# Nanobody substitutions against a DAPG hydrolase PhiG domain-containing protein

The target was a DAPG hydrolase PhiG domain-containing protein from a Gammaproteobacteria bacterium.

Target sequence, possibly a single domain of the protein: MDLSKYKTPLSPLSASVTSSLSKEVVLMEFNDPSHSDEIVKLDILDGVYKDKKNSYFVKCTTLMQEVRPLMIDWWFAWHLPDSERYQLWHPLDHISSKLTQDRSNLNNDKERYIGINSYVEEYIGKKYSKLCISFLDPKEFGLGALDINTSTAICARVTDMETGVKIANLLHYVENNDIGSKMQSYFWLGNNLEHDNKLINSFLTYFSKIHFLKGLFINNKLAKDLLRHCYEEMNHLASFLPELYKDIGTSSNLDKSL

Starting nanobody, numbered sequentially rather than by an antibody scheme: DVQLVESGGGLVQPGGSLRLSCAASGDLLSLPVVGWYRQAPGKQRELVATIDLLGSTDYADSVKGRFTISRDNAKNTVYLQMNSLRPEDTAVYYCNAIRASRRRLFYDYWGQGTLVTVSS

Predicted starting complex, target first:
């Protein structure tokens, strides 16, 4: 399949987005991802927030003309196994995306990505990272059933592959509106550092009490770079997703029966 | 870089006691978390006890009340006092330590292990 017509330069950011990126980090306590059902109802301004434990919360809103929530579900089902598709999303920062589990035989878009581990390489600012993104059922974020015609939620846990430490959670909450959709993206950085090895968990508990050491890895610069990355990738996705979905998305899931 | 040497293992009867030592080649203050693992034949390695620089400790349920972990920073040594030993405590005991790192968050180090046999 030739994707060259969708390989466009990164969309420029508007003045309102640029203004949001220049805001100072706000000191504020915030709920963890398990309370996302309450969080999505709050009128949280875009920006970077930091709690007393030097954990970060990042809020990013994207207005996506002509994008329906089901197109977002399709995007995650379709792009995850393929590095070229991942690179469409952010031409500068996205390097590779690979799966270890093939779910291409499933017809339901949500079933093709929920419960999947995606292994990605990307930049956030100048920081190169190898990450595992584990897509989770929205119920784990405290979200109830969503009406597939009006909303969706992309929920994930992020693991740093160098250390095996679970470093972040993310939510993209998408609701339709009169122009397309509104995406509210939420990121929790360092809120619950975790590792499968119990001794390493003891270290992470100790480490999190030492704010200086935590700040070497999770800090204002990383959180601000993440906010910019999210604005860039989601505005860029919106610029091509309606045409991509029309050209490819409406028939791709039905071909498996043939 | 950091070497961990266990000692104090041996043969002991049920109900007996042993004290394991883990001597670190470097400054123990550079090792914010130290723990003991054990591995019985044919079984997966399991965490037995942990201690951090703040003196906070944690134990596996199977050893609570019988085992005590402690650290002596002046001697660069971590101890595991094992009392009321049972045959199921028979295993190779490994010292494991975590060093903080500015570049990759942490490094972990393992000793070679010391054998504890609880048998009549």
């Amino acid at each position: 399949m030739d994707l060259s017509k969708y390989k466009t330069p990164l969309s420029p950011l508007s003045a309102s987005v640029t203004s949001s990126l220049s805001k100072e980090v706000v000191l504020m306590e915030f709920n963890d991802p398990s309370h996302s059902d309450e969080i999505v109802k709050l009128d949280i301004l875009d920006g970077v927030y930091k709690d007393k434990k030097n954990s970060y919360f990042v809020k990013c809103t994207t207005l996506m003309q002509e994008v329906r929530p089901l197109m977002i579900d399709w995007w995650f089902a379709w792009h995850l196994p393929d590095s070229e598709r991942y690179q469409l999303w952010h031409p500068l920062d996205h390097i590779s995306s690979k799966l270890t589990q093939d779910r291409s035989n499933l017809n339901n878009d949500k079933e093709r990505y929920i419960g999947i581990n995606s292994y990605v390489e990307e930049y956030i600012g100048k920081k190169y990272s190898k990450l595992c993104i584990s897509f989770l059922d929205p119920k784990e974020f405290g979200l109830g059933a969503l009406d597939i015609n009006t909303s969706t939620a992309i929920c994930a846990r992020v693991t740093d592959m160098e250390t095996g430490v679970k470093i972040a959670n993310l939510l993209h909450y998408v609701e339709n509106n009169d122009i397309g959709s509104k995406m509210q993206s939420y990121f929790w950085l360092g809120n619950n550092l975790e590792h499968d090895n119990k001794l390493i968990n003891s270290f992470l508990t100790y480490f999190s009490k030492i704010h200086f050491l935590k700040g070497l890895f999770i800090n204002n610069k990383l959180a601000k770079d993440l906010l910019r990355h999210c604005y860039e990738e989601m505005n860029h996705l919106a610029s091509f997703l309606p045409e991509l979905y029309k050209d490819i998305g409406t028939s791709s899931n039905l071909d498996k029966s043939l | 870089d950091v070497q961990l040497v266990e000692s104090g293992g041996g043969l002991v009867q049920p109900g007996g006691s042993l004290r394991l030592s883990c001597a670190a080649s470097g400054d123990l203050l550079s090792l914010p978390v130290v723990g003991w693992y054990r591995q019985a034949p044919g079984k997966q390695r399991e965490l037995v006890a942990t201690i951090d620089l703040l003196g906070s400790t944690d134990y596996a349920d199977s050893v609570k009340g019988r085992f005590t972990i402690s650290r002596d920073n002046a001697k660069n040594t971590v101890y595991l006092q094992m009392n009321s030993l049972r045959p199921e405590d028979t295993a190779v005991y490994y010292c494991n330590a975590i060093r903080a790192s500015r570049r990759r968050l942490f490094y972990d180090y393992w000793g070679q292990g010391t054998l504890v046999t609880v048998s009549s």

All structures and binding effects described here were predicted by computation, not measured.

## L54I and A100T

The first variant changed the binder's L54, a CDR2 residue resting on the target's Y206, and A100, a CDR3 residue touching the target's F203. Where L54I and A100T were made, predicted affinity slipped, and the starting design stayed.

No reliable binding pose emerged. Both new side chains branch close to the backbone, which may have fitted poorly against these rings, but either could have been responsible.

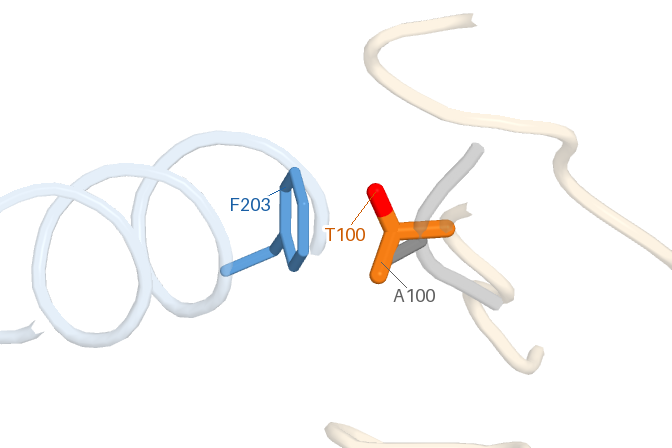
A100T beside the target's F203, with the old side chain gray, the new one orange and target residues blue. Only one of the repeated predictions is pictured each time, with dashes for its possible hydrogen bonds; the text counts only contacts that most of the models share.

## D52S and R102N

The binder's D52, in CDR2, lay against the target's Y206, while R102, in CDR3, reached the target's L216. In the variant with D52S and R102N, predicted recognition of the target was about the same, and neither substitution was kept.

S52 made no consistent contact, N102 only grazed the target's L216 and F217, and the binder's L53 and L54 lost their packing on Y206. These contacts seemed to contribute little at this stage.

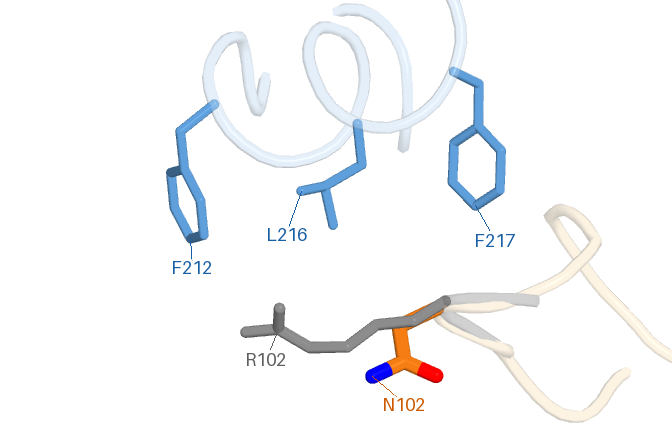
R102N with the target's F212, L216 and F217.

## P32F and S101Q

In CDR1, the binder's P32 sat against the target's F203 and Y206; in CDR3, S101 just brushed the target's F217. According to the prediction, P32F and S101Q made the binder worse at holding the target, so both were discarded.

The complex could not be modelled with confidence. Phenylalanine is a chemically plausible partner for aromatic rings, but its effect could not be separated from that of the longer side chain at 101.

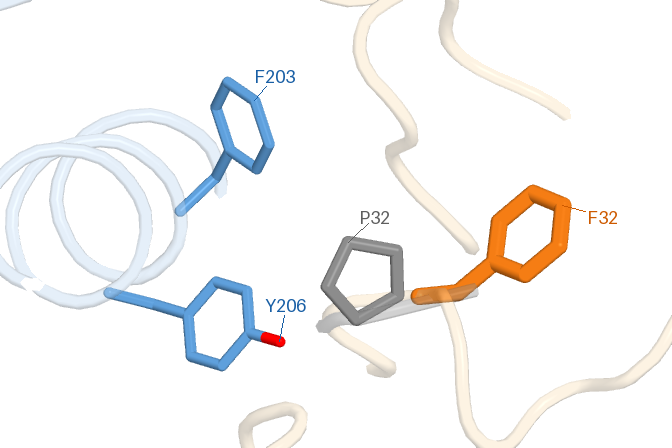
P32F with the target's F203 and Y206, the variant overlaid on the earlier design's pose.

## S101A

This substitution removed only the hydroxyl of the binder's S101, at the fringe of the target's F217. Introduced alone, S101A impaired predicted binding and was not kept.

No dependable pose was found, which so faint a contact did not explain. Serine may have helped to shape CDR3, in which case losing it could also have hurt the preceding variant.

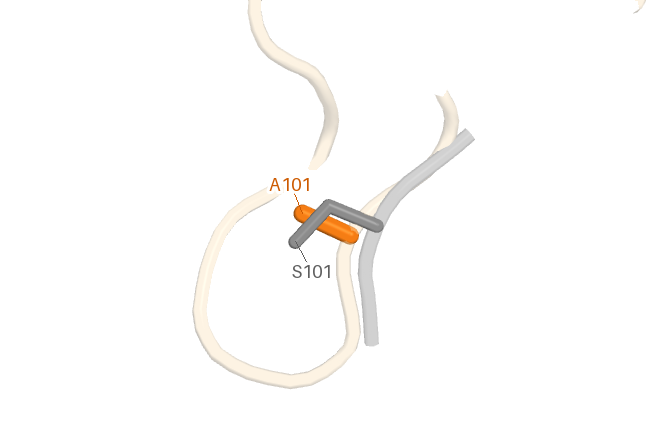
S101A, with no target residue near enough to be drawn.

## D52F and A100Y

Aromatic rings replaced the binder's D52, which touched the target's Y206, and A100, which touched the target's F203. This variant was dropped, as it was predicted to bind worse.

Its placement on the target was uncertain. F52 may have crowded CDR2, or the hydroxyl of Y100 may have lacked a partner on this oily surface; the pair did not show which.

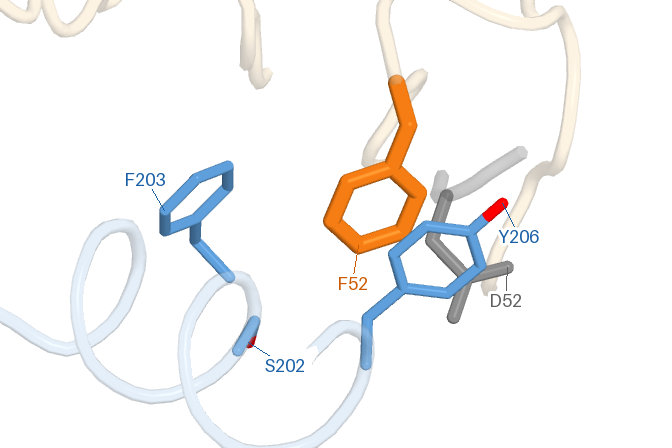
D52F with the target's S202, F203 and Y206.

## R102P and D108Q

Both substitutions removed a charge from CDR3, where R102 leaned on the target's L216 and D108 had no stable target contact. With R102P and D108Q, the binder was expected to bind more tightly, and this became the best design so far.

P102 only skimmed the target's F217, while Q108 packed against the target's I200. A longer, neutral side chain may have suited that isoleucine, and proline may have steadied the loop, though neither was tested alone.

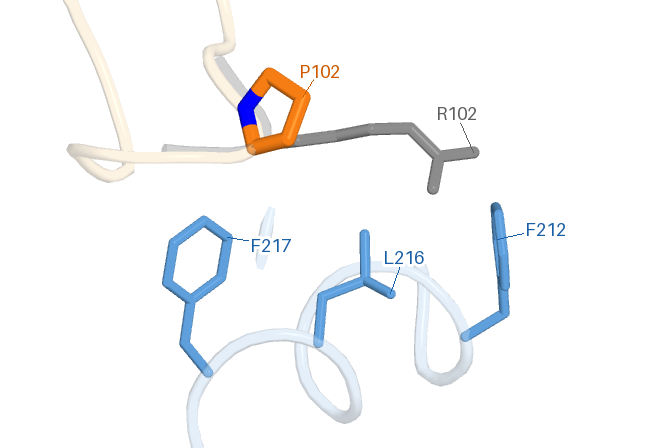
R102P with the target's F212, L216 and F217.

## L53V and I98K

The binder's L53, in CDR2, touched the target's Y206, and I98, in CDR3, lay across the target's L199 and F203. Where L53V and I98K were made, predicted affinity fell steeply, and both were rejected.

There was no trustworthy pose. Lysine was the likelier cause, since shielding a charge from water between hydrophobic residues is costly, but the shorter valine could also have contributed.

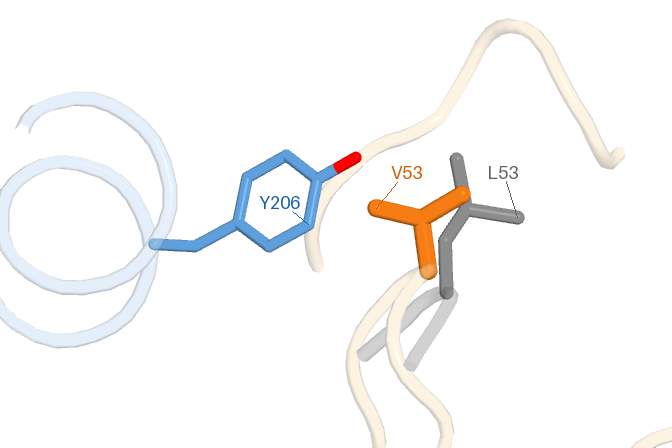
L53V with the target's Y206, the variant overlaid on the earlier design's pose.

## R104E

In the best design so far, CDR3's R104 packed against the target's E162 and formed a salt bridge with it. In the R104E variant, predicted recognition was poorer, so arginine stayed.

The modelled pose was unreliable. Reversing the charge probably turned an attraction into repulsion between two carboxylates.

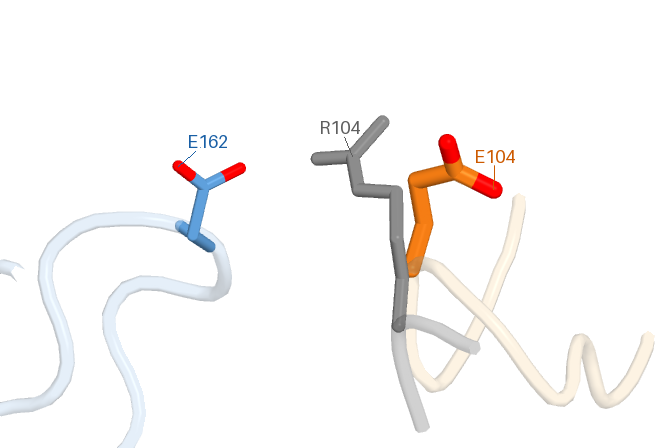
R104E with the target's E162.

## P32Y

Tyrosine replaced the CDR1 proline that contacted the target's F203 and Y206. According to the prediction, P32Y made the binder much worse at holding the target, and it was set aside.

No convincing complex formed in the model, as with the variant containing P32F. These rings may have packed too poorly here to make up for losing proline's backbone restraint, although no contacts were available to check this.

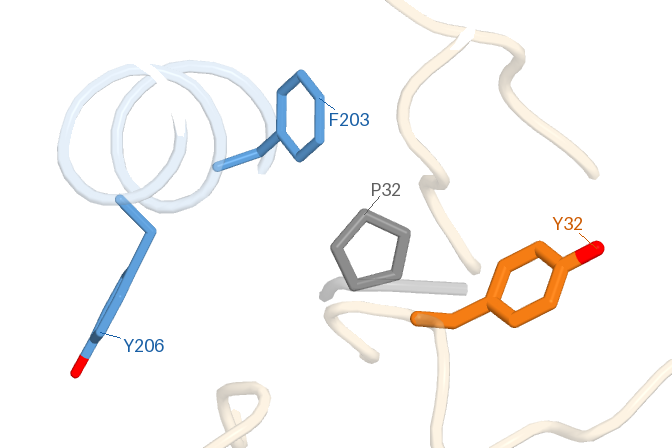
P32Y with the target's F203 and Y206.

## A100F and P102L

In CDR3, A100 offered only a methyl group to the target's F203, and P102 lightly touched the target's F217. Introduced together, A100F and P102L improved predicted binding, and both were carried forward.

F100 nestled among the target's F203, F207, L213 and F217, whereas L102 merely brushed L216 and F217. This suggested that phenylalanine filled a hydrophobic patch beyond alanine's reach, though its share of the gain was not isolated. The earlier T100 and Y100 both carried hydroxyls that might suit this patch less well, but each had come with another substitution.

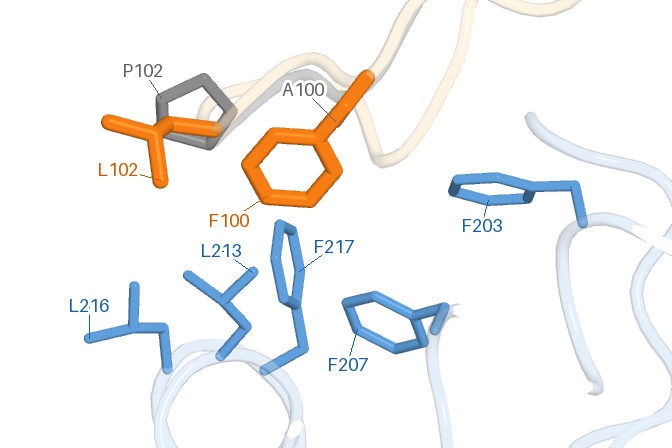
A100F and P102L with the target's F203, F207, L213, L216 and F217.

## P32W

With F100 now in place, tryptophan replaced the binder's P32, the neighbour of the target's F203 and Y206. The P32W variant was a keeper, predicted to bind better than the best design so far.

W32 retained those contacts and extended to the target's F207, I210 and L213, while the binder's D52 lost contact with Y206. The broad indole probably covered hydrophobic surface that smaller rings could not. However, phenylalanine and tyrosine had been tried before F100 arrived, so the changed surroundings may also have mattered.

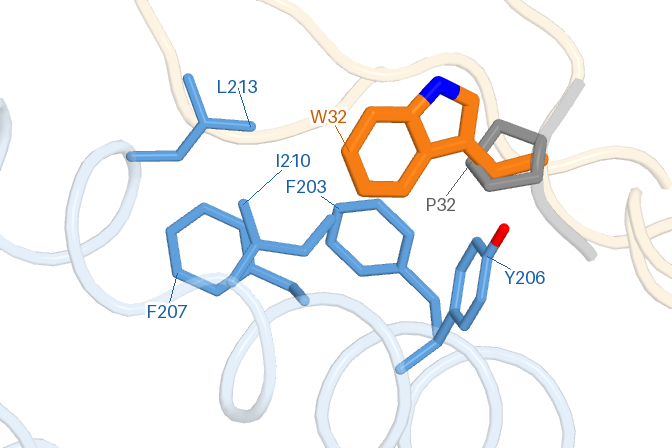
P32W with the target's F203, Y206, F207, I210 and L213.

## R103E

This substitution reversed the charge of R103, a CDR3 residue with no lasting target contact. With R103E, the binder was expected to bind about as tightly, and the best design so far was retained.

E103 also stayed clear of the target, and the binder's R104 gained a hydrogen bond to the backbone of the target's E162 without evident benefit. Unlike 104, position 103 probably faced solvent, where charge mattered little.

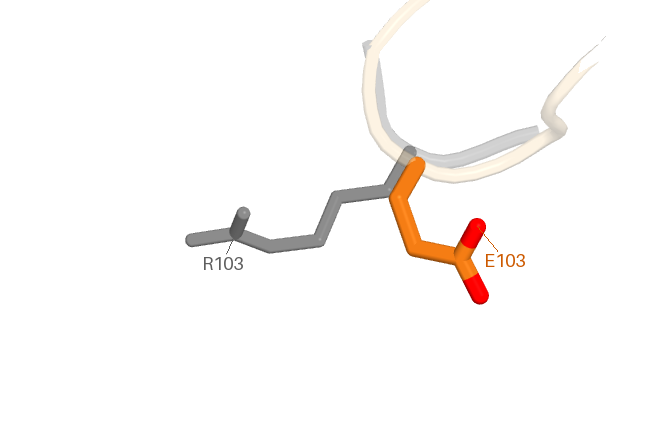
R103E, with no target residue close enough to be shown.

## R103L and F106K

Within CDR3, R103 made no regular target contact, whereas F106 packed among the target's T163, V165, I200 and F203. Where R103L and F106K were made, predicted affinity dropped sharply, and neither was adopted.

The binder could not be placed confidently. Since 103 had tolerated a charge reversal, suspicion fell on F106K, which traded a well-packed ring for a charge in largely nonpolar surroundings.

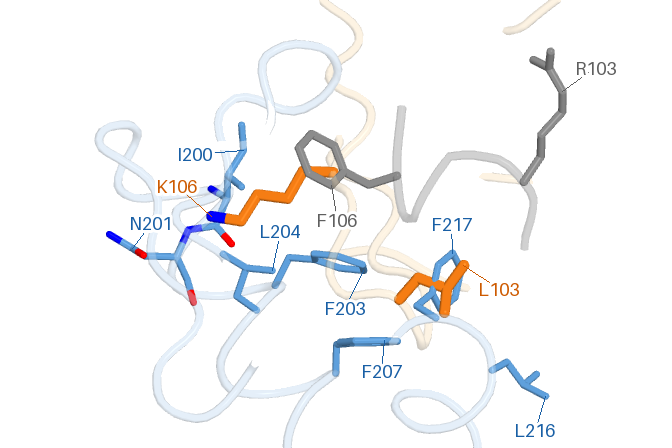
F106K and R103L with the target's I200, N201, F203, L204, F207, L216 and F217, the variant overlaid on the earlier design's pose.

## V34Q and L102G

The binder's V34, in CDR1, grazed the target's L199, and L102, in CDR3, grazed the target's L216 and F217. In the variant with V34Q and L102G, predicted recognition was far poorer, and both were discarded.

No credible pose remained, and such light contacts did not account for the loss. Glutamine may have disturbed the nanobody's own packing, or glycine may have loosened CDR3.

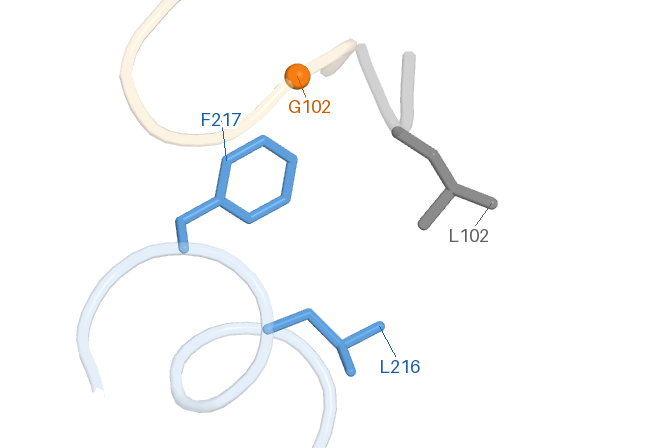
L102G with the target's L216 and F217, the variant overlaid on the earlier design's pose.

## G35S and Q108L

The binder's G35, in CDR1, lay at the edge of the target's L199, and CDR3's Q108 now only skimmed the target's N197 and I200. According to the prediction, G35S and Q108L made the binder far worse at holding the target, so neither was kept.

The pose was again uncertain. There may have been no room for a side chain at 35, or leucine may have suited the polar N197 poorly, but the cause was unresolved.

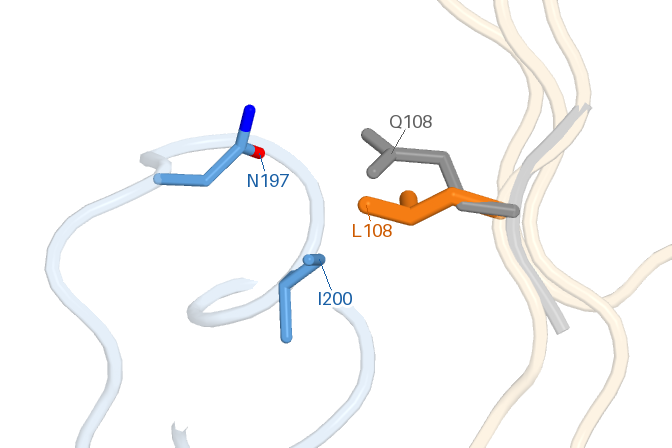
Q108L with the target's N197 and I200, the variant overlaid on the earlier design's pose.

## N96P and Y107D

In CDR3, N96 rested on the target's L199, while Y107 had no persistent target contact. When introduced together, N96P and Y107D improved predicted binding, and both were kept.

P96 still packed on L199, and D107 stayed off the target. The binder's framework residue Y37 lost its hydrogen bond to the target's N197, and R104 lost its salt bridge to E162. The contacts therefore did not explain the gain. Proline may have stiffened the base of the loop or matched the leucine better than a polar amide did.

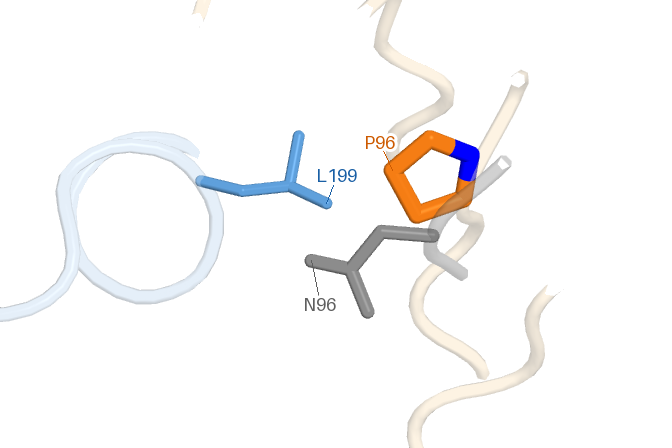
N96P with the target's L199.

## The resulting design

That variant was the best overall, with a confidently modelled interface and far better predicted binding than the start. It carried P32W, N96P, A100F, R102L (by way of proline), Y107D and D108Q.

Final sequence: DVQLVESGGGLVQPGGSLRLSCAASGDLLSLWVVGWYRQAPGKQRELVATIDLLGSTDYADSVKGRFTISRDNAKNTVYLQMNSLRPEDTAVYYCPAIRFSLRRLFDQYWGQGTLVTVSS

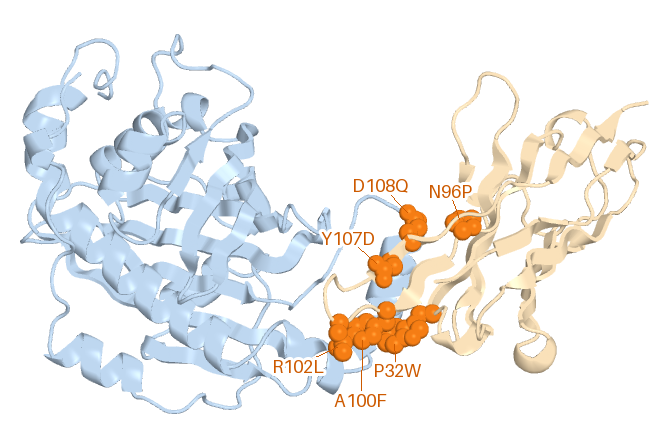
The whole final complex, with the target pale blue, the binder pale orange and side chains that differ from the start as orange spheres.

## What this target wants from a binder

The predictions favored nonpolar coverage of a mostly helical surface centred on the target's F203. The binder's W32 and F100 supplied broad, hydroxyl-free rings that reached F207 and L213, while F106 covered T163, V165 and I200. Around them, aliphatic side chains fitted well: V33, P96 and I98 on the target's L199, L53 and L54 on Y206, and L105 on F207 and F217. The framework's Y37, T50 and L47 added packing on L199 and K198.

The predictions argued against tyrosine at binder position 32, alanine at 101 and glutamate at 104, although the salt bridge from 104 appeared dispensable. Paired substitutions also suggested avoiding lysine at 98 and 106, and caution with V34, G35, Q108 and glycine at 102. Charge was tolerated away from the target, at 103 and 107, while the modelled interface itself favored close hydrophobic fit.